# Interface changes in a minibinder against bacterial corrinoid adenosyltransferase

Target, corrinoid adenosyltransferase: MRLVKVYTKTGDKGTTGLADGSRVSKDDLRLESYGTIDELNSIIGICRQNINTIPAKEQKLLDSWLIAIQNDLFNLGSDLATPLSARWDNMITISEIDVKQLEKIIDYCQNQLPPLHEFVLPGGTLLNSYLHLARTVCRRAERLTVTLSKEKEINLNIIPFINRLSDLLFILSRWVQIIINKNEVTWNKNRGVRELNNISD

Starting minibinder: MSERDRRNRRKVLKVIARMFEDLEERLIALGLSEEEARRIAREGHEEILRLMAQMGPEYFEAIVYLAALDAKEINDEVRRALQ

Folding the sequences together gives this model.
Amino acid sequence: MRLVKVYTKTGDKGTTGLADGSRVSKDDLRLESYGTIDELNSIIGICRQNINTIPAKEQKLLDSWLIAIQNDLFNLGSDLATPLSARWDNMITISEIDVKQLEKIIDYCQNQLPPLHEFVLPGGTLLNSYLHLARTVCRRAERLTVTLSKEKEINLNIIPFINRLSDLLFILSRWVQIIINKNEVTWNKNRGVRELNNISD
Amino acid sequence: MSERDRRNRRKVLKVIARMFEDLEERLIALGLSEEEARRIAREGHEEILRLMAQMGPEYFEAIVYLAALDAKEINDEVRRALQ
């Protein structure tokens, strides 16, 4: 939550000078990386507001994992925003331990899942749908951060963390359905719009 | 406040100052006059400094991240206004 208001509207009337905004957008990789991490954190917050669809024991477990992930994403944003040469003493950064903890959660949930032999569609519950959305935004954050890492030195643990987090979000999307005994909806190439027969003439 | 905390505070101040210097440069490249870009960047920087003055060193990461997000929002709003 922001503690201060941003005054983006001041001085708009005085805009003059050379105008070629297209050249500037290509230099904004760092901004887009931590901006997308901020977006991801918001979506995880939405997931947390939808946990009441699963049993109370699993609600507590999932919420504890997701709030810990939200704290890690905040720390990751700070880490990305701070050039490596500018770090201060005892600054919190993303580490191998954080990646290992995500792997532990993945393994715990995956051991409860049946094998998956088909592609799945998002949906069935809001929690499943938002976990899938979080996964897609997480993958976009990964692509942006990989591109940034080719231009700037960043903490080497950030990309493994984001990559593992996308795997975790997929596993969680399945896990939350299984623990309520709800089948995932699977893709079938032959069930597209052309097969619909519910519109009368 | 410990000697380590004072050292860290100085480093955080430099990180934040650099963010708003970079913002000023981006705003000029977007087409704002040097005077307007400096004014907007200075106002954003001063707001973060006011926030930082109210918070202890346990919040340095949050302040840096919030500053980064504020600089991004300013950049994006100016870009939209100049379209």

All structures and effects on binding come from computation, and none is measured by experiment.

## The surface around target Ser78 and Trp88

The first mutant combines p.Glu61Met and p.Leu69Val in binder helix 3. Glu61 contacts target Ser78 and Trp88 and hydrogen-bonds to the Ile92 backbone, while Leu69 rests on target Tyr34 and Asp38. Predicted affinity goes down, so the starting design remains the running best. Met61 reaches target Asn75 and Met91 but loses the Ile92 hydrogen bond, and Val69 misses Tyr34. The added packing may not repay these losses.

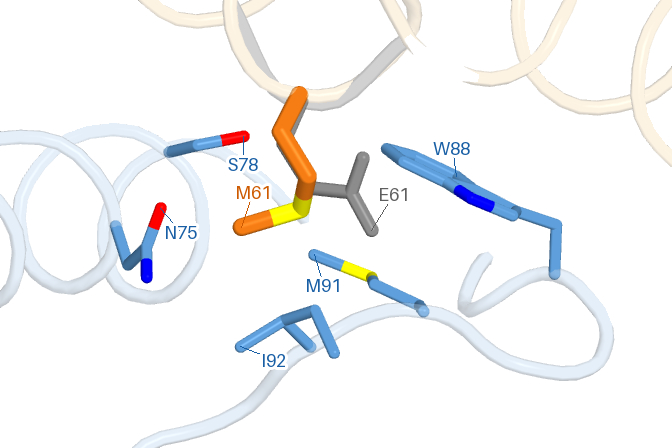
The p.Glu61Met site, with the old binder laid onto the new pose, showing the old side chain in gray, the new in orange, and target Asn75, Ser78, Trp88, Met91 and Ile92 in blue. Only one of the repeated predictions is pictured each time, with dashes for its possible hydrogen bonds; the description keeps to bonds found in a majority of the models.

In helix 1, p.Asn8Phe accompanies p.Met19Leu. Asn8 lies against target Trp88 and hydrogen-bonds to the Asp89 backbone, and Met19 touches target Ala81. This mutant seems, in the model, to bind far less strongly than the running best. It cannot be placed reliably on the target, possibly because phenylalanine adds bulk and cannot make asparagine's hydrogen bond.

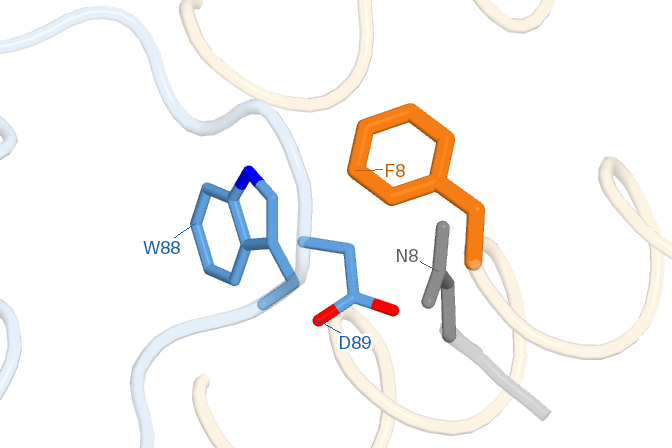
The p.Asn8Phe change beside target Trp88 and Asp89.

The next mutant pairs p.Glu36Leu in helix 2 with p.Asp70Pro in helix 3. Glu36 has no stable target contact, whereas Asp70 forms a salt bridge with target Arg2. The expected effect on affinity is strongly detrimental. No dependable bound arrangement emerges. Proline lacks the backbone amide hydrogen that a helix needs, so it plausibly distorts helix 3.

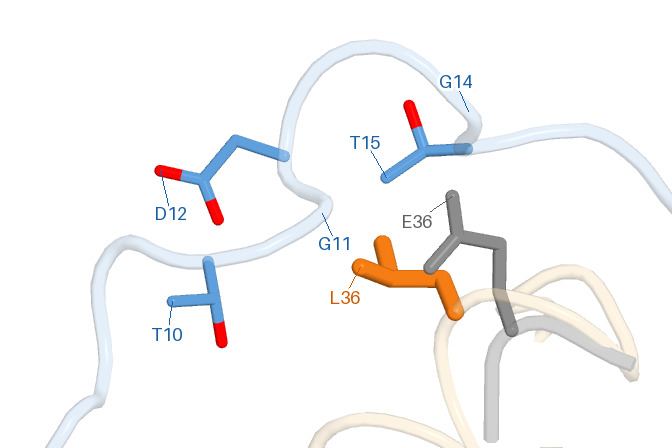
The p.Glu36Leu change, overlaid on the earlier pose, with target Thr10, Asp12 and Thr15.

The changes p.Glu61Asn and p.Tyr65Phe both fall in helix 3. Glu61 contacts target Ser78, Trp88 and Ile92. Tyr65 sits against target Tyr34, Phe74, Gly77 and Ser78, and hydrogen-bonds to the Tyr34 and Asp38 backbones. Binding is predicted to improve, and this mutant becomes the running best. Asn61 gains a hydrogen bond to target Asn75 while keeping those to Ser78 and Ile92. Phe65 gives up tyrosine's hydrogen bonds but retains its packing and adds Asp38. A short neutral amide and a nonpolar ring may fit these sites better, although their contributions cannot be separated.

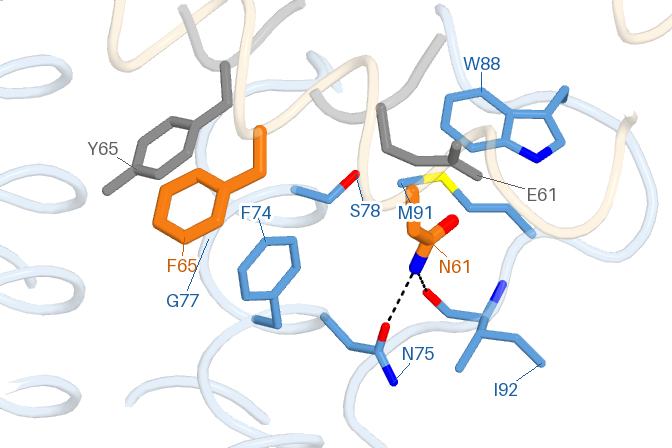
The p.Tyr65Phe and p.Glu61Asn changes among target Phe74, Asn75, Gly77, Ser78 and Ile92.

On this background, p.Arg4Asn in helix 1 joins p.Ala62Gly in helix 3. Arg4 touches target Asp89, and Ala62 touches target Phe74. Predicted affinity stays about the same, and neither change is kept. Both new residues only graze the target, while binder Lys11 gains a salt bridge with Asp89 that may offset the lost packing.

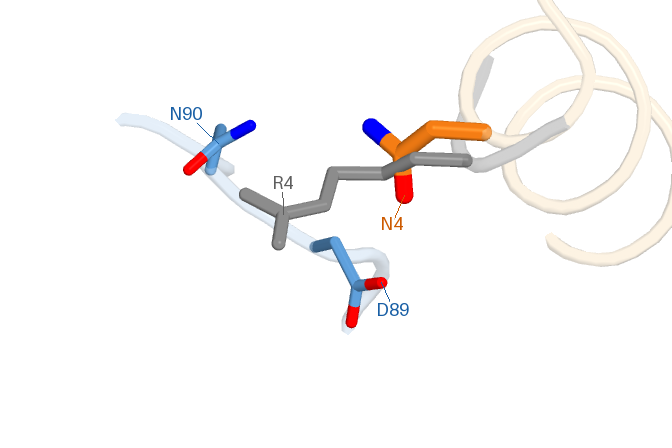
The p.Arg4Asn change near target Asp89 and Asn90.

## The helices bearing target Tyr34 and Asn75

Another helix 3 mutant carries p.Ala68Glu and p.Glu73Ile. Ala68 lies against target Tyr34 and hydrogen-bonds to it through its own backbone, while Glu73 has no consistent partner. The modelled mutant appears to bind much less strongly than the running best. Its position on the target is uncertain, but a long, charged glutamate probably fits poorly where alanine approaches the tyrosine ring.

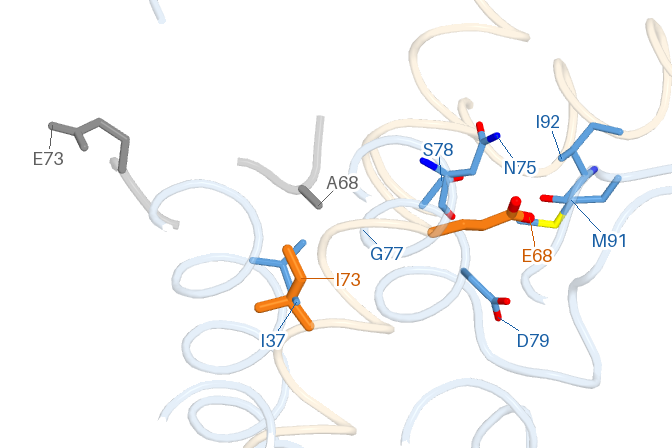
The p.Ala68Glu and p.Glu73Ile changes, overlaid on the earlier pose, with target Ile37, Asn75, Ser78 and Asp79.

Next come p.Lys11Arg in helix 1 and p.Lys72Val in helix 3. Lys11 rests on target Trp88, and Lys72 runs along target Leu31, Glu32 and Gly35, forming a salt bridge with Glu32. The computed effect on affinity is strongly detrimental. Arg11 keeps Trp88 and adds a hydrogen bond to the target Arg87 backbone. Val72 touches Leu31 and Tyr34 but cannot pair with Glu32, and binder Ala68 loses its hydrogen bond to Tyr34. These polar losses likely outweigh the gain.

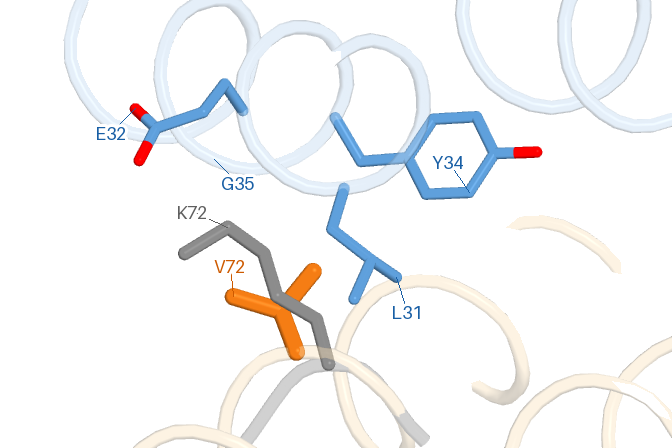
The p.Lys72Val change with target Leu31, Glu32, Tyr34 and Gly35.

A loop change, p.Leu32Ala, is combined with p.Asn61Asp. Binder Leu32 makes no lasting target contact, while Asn61 hydrogen-bonds to target Asn75, Ser78 and Ile92. Modelled binding probably deteriorates. Ala32 remains unengaged, and Asp61 touches Trp88 and Ile92 but loses the Asn75 bond. Aspartate matches asparagine in size, so its charge or inability to donate a side-chain hydrogen bond may be responsible.

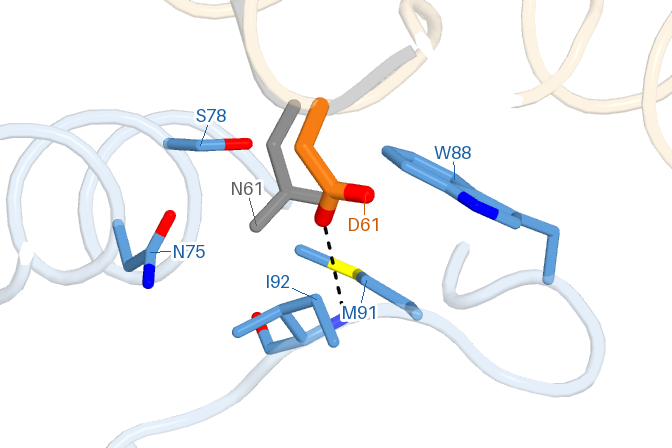
The p.Asn61Asp change with target Asn75, Ser78, Trp88 and Ile92.

The pair p.Phe60Leu and p.Phe65Tyr alters two helix 3 rings. Phe60 meets target Trp88, and Phe65 lies among target Tyr34, Asp38, Phe74, Gly77 and Ser78. Predicted affinity goes down. Leu60 still touches Trp88, and Tyr65 recovers its hydrogen bonds to the target backbone. Leucine may cover the tryptophan less well, or burying the tyrosine hydroxyl may cost more than its bonds return.

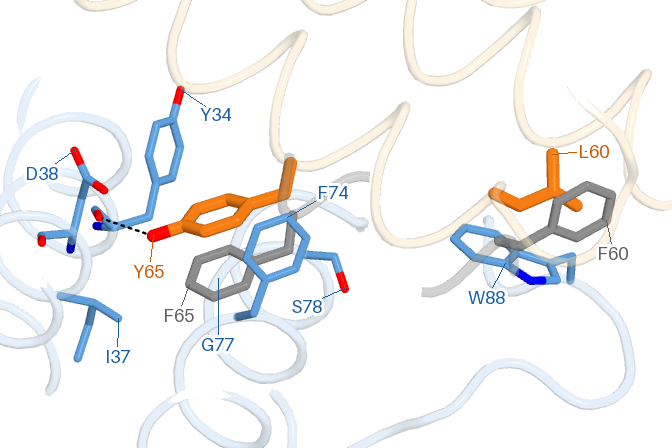
The p.Phe65Tyr and p.Phe60Leu changes with target Tyr34, Asp38, Phe74 and Trp88.

## The contacts along binder helix 1

Here p.Asn8Phe is paired with p.Arg26Trp. Asn8 engages target Trp88 and Asp89, and Arg26 leans on target Leu31. By prediction, this mutant seems to bind far less strongly than the running best. No reliable complex results. Both mutants containing Phe8 behave this way, which casts suspicion on that residue, although it is never tested alone.

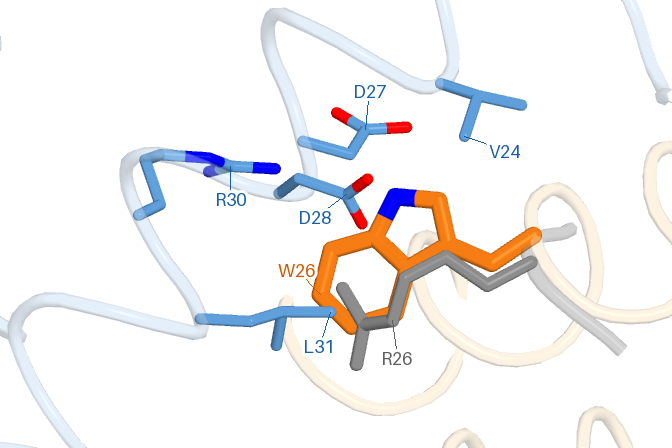
The p.Arg26Trp change near target Val24, Asp27, Asp28 and Leu31.

The change p.Asn8Tyr replaces the same partner of target Trp88 and Asp89, while p.Glu77Ile alters a helix 3 residue without stable target contacts. The expected effect on affinity is strongly detrimental. Tyr8 spreads over target Trp88, Asp89 and Asn90 but loses the backbone hydrogen bond, and binder Arg4 leaves Asp89. Ile77 merely brushes target Val6. The target loop appears to prefer a small polar residue at binder position 8 to a ring.

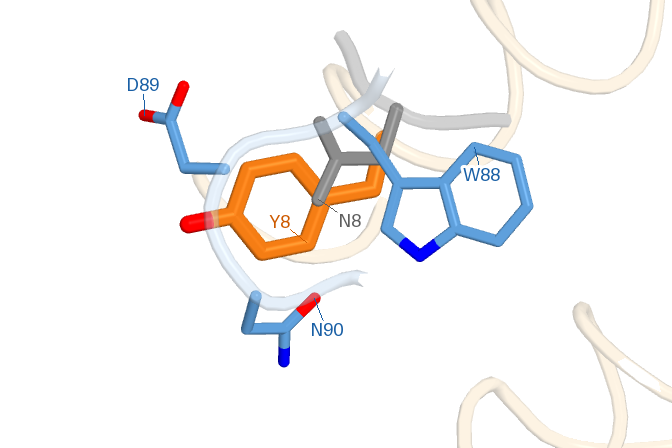
The p.Asn8Tyr change beside target Trp88, Asp89 and Asn90.

A single change, p.Arg26Val, shortens the residue that touches target Leu31. Binding is expected to deteriorate. Val26 contacts target Asp27 instead, and helix 3 loses several contacts, including the hydrogen bond from binder Ala68 to target Tyr34. Arginine's reach, and its positive charge near an acidic patch, may help seat the binder.

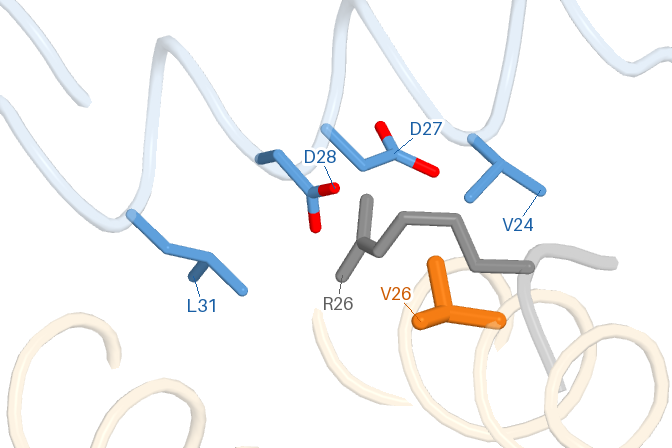
The p.Arg26Val change with target Val24, Asp27, Asp28 and Leu31.

The following mutant joins p.Val15Leu to p.Met52Tyr. Val15 touches target Ala86, whereas Met52, in helix 2, has no persistent target contact. Predicted affinity goes up, and both changes enter the running best. Leu15 now meets target Thr82, while Tyr52 remains unengaged. Leucine's longer reach and greater helix propensity offer a plausible explanation, but an indirect contribution from Tyr52 cannot be excluded.

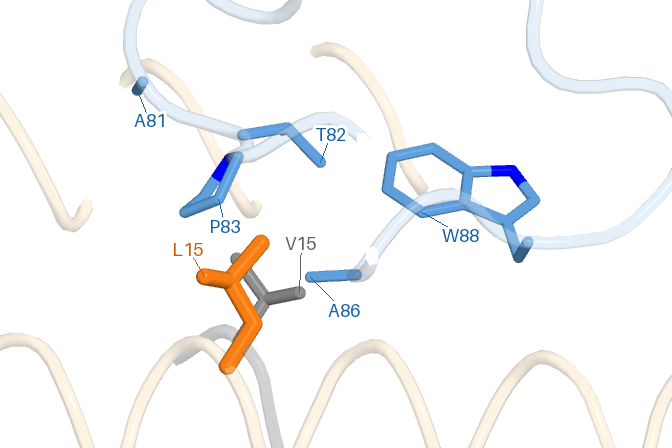
The p.Val15Leu change with target Ala81, Thr82, Pro83, Ala86 and Trp88.

## The contacts along binder helix 3

The changes p.Phe65Gln and p.Leu69Ile replace neighbors that both touch target Tyr34 and Asp38, with Phe65 also covering Phe74, Gly77 and Ser78. The computed complex seems far weaker than that of the running best. Ile69 keeps both partners. Gln65 hydrogen-bonds to the Ser78 backbone but loses Tyr34 and Asp38, and binder Arg79 loses its salt bridge with target Asp28. A flexible polar chain probably cannot span the two target helices as a ring does.

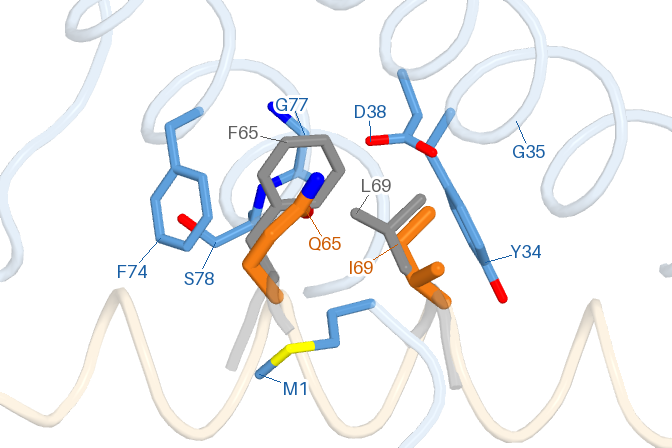
The p.Phe65Gln and p.Leu69Ile changes with target Tyr34, Asp38, Phe74 and Ser78.

Next, p.Phe60Pro accompanies p.Leu69Phe. Phe60 rests on target Trp88, and Leu69 on target Tyr34 and Asp38. The predicted effect on affinity is strongly detrimental. Pro60 still touches Trp88, but Phe69 retains only Asp38, and binder Phe65 loses Tyr34 and Ser78. Proline may alter the helix backbone, or the larger residue at 69 may displace Phe65.

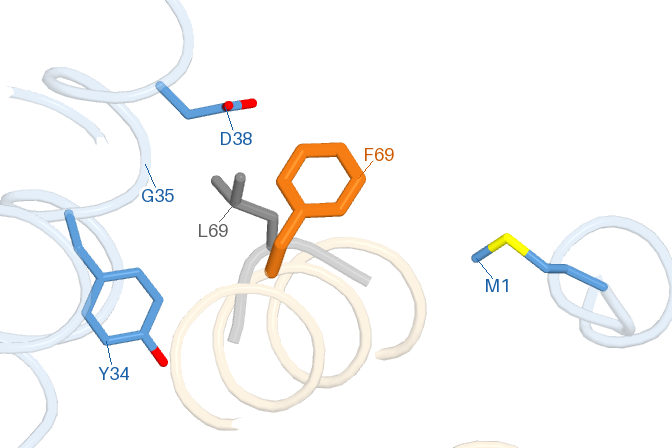
The p.Leu69Phe change with target Met1, Tyr34, Gly35 and Asp38.

Another mutant combines p.Asn61Leu with p.Leu69Phe. Asn61 hydrogen-bonds to target Asn75, Ser78 and Ile92, and Leu69 contacts target Tyr34 and Asp38. Modelled binding probably deteriorates sharply. No trustworthy placement is found, so the new contacts are unknown. Leucine cannot supply the amide's hydrogen bonds, and Phe69 may add crowding.

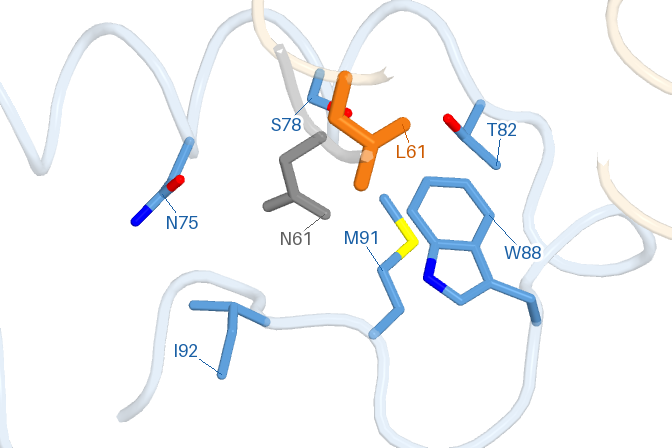
The p.Asn61Leu change, overlaid on the earlier pose, with target Asn75, Ser78, Trp88 and Ile92.

The single change p.Asp70Arg reverses the charge of a residue that now only grazes target Met1. Predicted affinity goes up, and this mutant becomes the running best. Arg70 has no stable target partner, the binder shifts its position, and binder Arg7 loses a salt bridge with target Asp89. These contacts do not explain the gain.

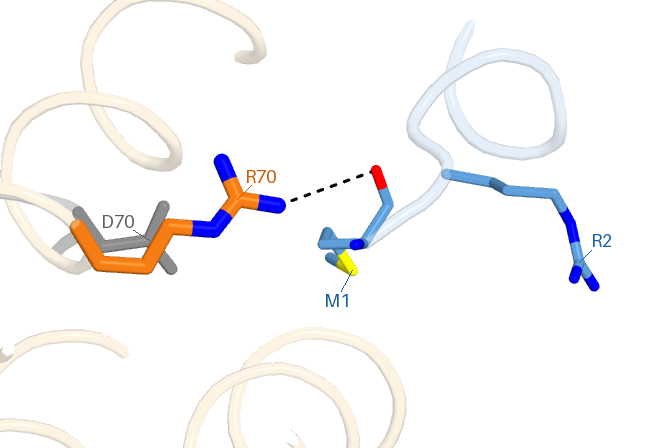
The p.Asp70Arg change near target Met1 and Arg2.

## The interface as a whole

The best design carries p.Val15Leu, p.Met52Tyr, p.Glu61Asn, p.Tyr65Phe and p.Asp70Arg. It is predicted to bind far better than the starting design, with a confidently modelled interface.

Final minibinder: MSERDRRNRRKVLKLIARMFEDLEERLIALGLSEEEARRIAREGHEEILRLYAQMGPEYFNAIVFLAALRAKEINDEVRRALQ

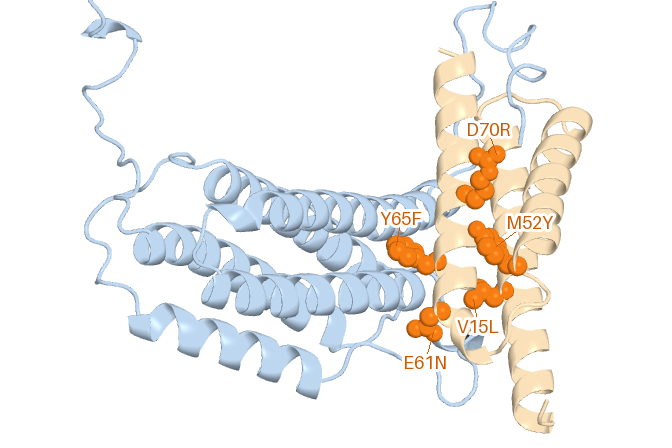
The whole final complex, with the target in pale blue, the binder in pale orange and side chains that differ from the start as orange spheres.

The predictions favor an interface centered on binder helix 3. Position 61 suits a short neutral amide that bonds to target Asn75 and the Ile92 backbone, and position 65 suits a nonpolar ring between target Tyr34 and Phe74. Small Ala68 and aliphatic Leu69 cover Tyr34, while Lys72 and Arg79 supply positive charges for target Glu32 and Asp28. Arginine is preferred to aspartate at position 70, for no evident contact reason.

Target Trp88 gathers binder Asn8, Lys11, Val12, Phe60 and Val64 around it. Along helix 1, the favored residues are a small hydrogen-bonding side chain at 8, leucine at 15 against target Thr82, and a long arginine at 26 against target Leu31.

The predictions disfavor valine at binder position 26. On the less direct evidence of paired changes, they also disfavor proline in helix 3, rings at 8 or 69, acidic or hydrophobic residues at 61, glutamine at 65, glutamate at 68 and loss of the positive charge at 72.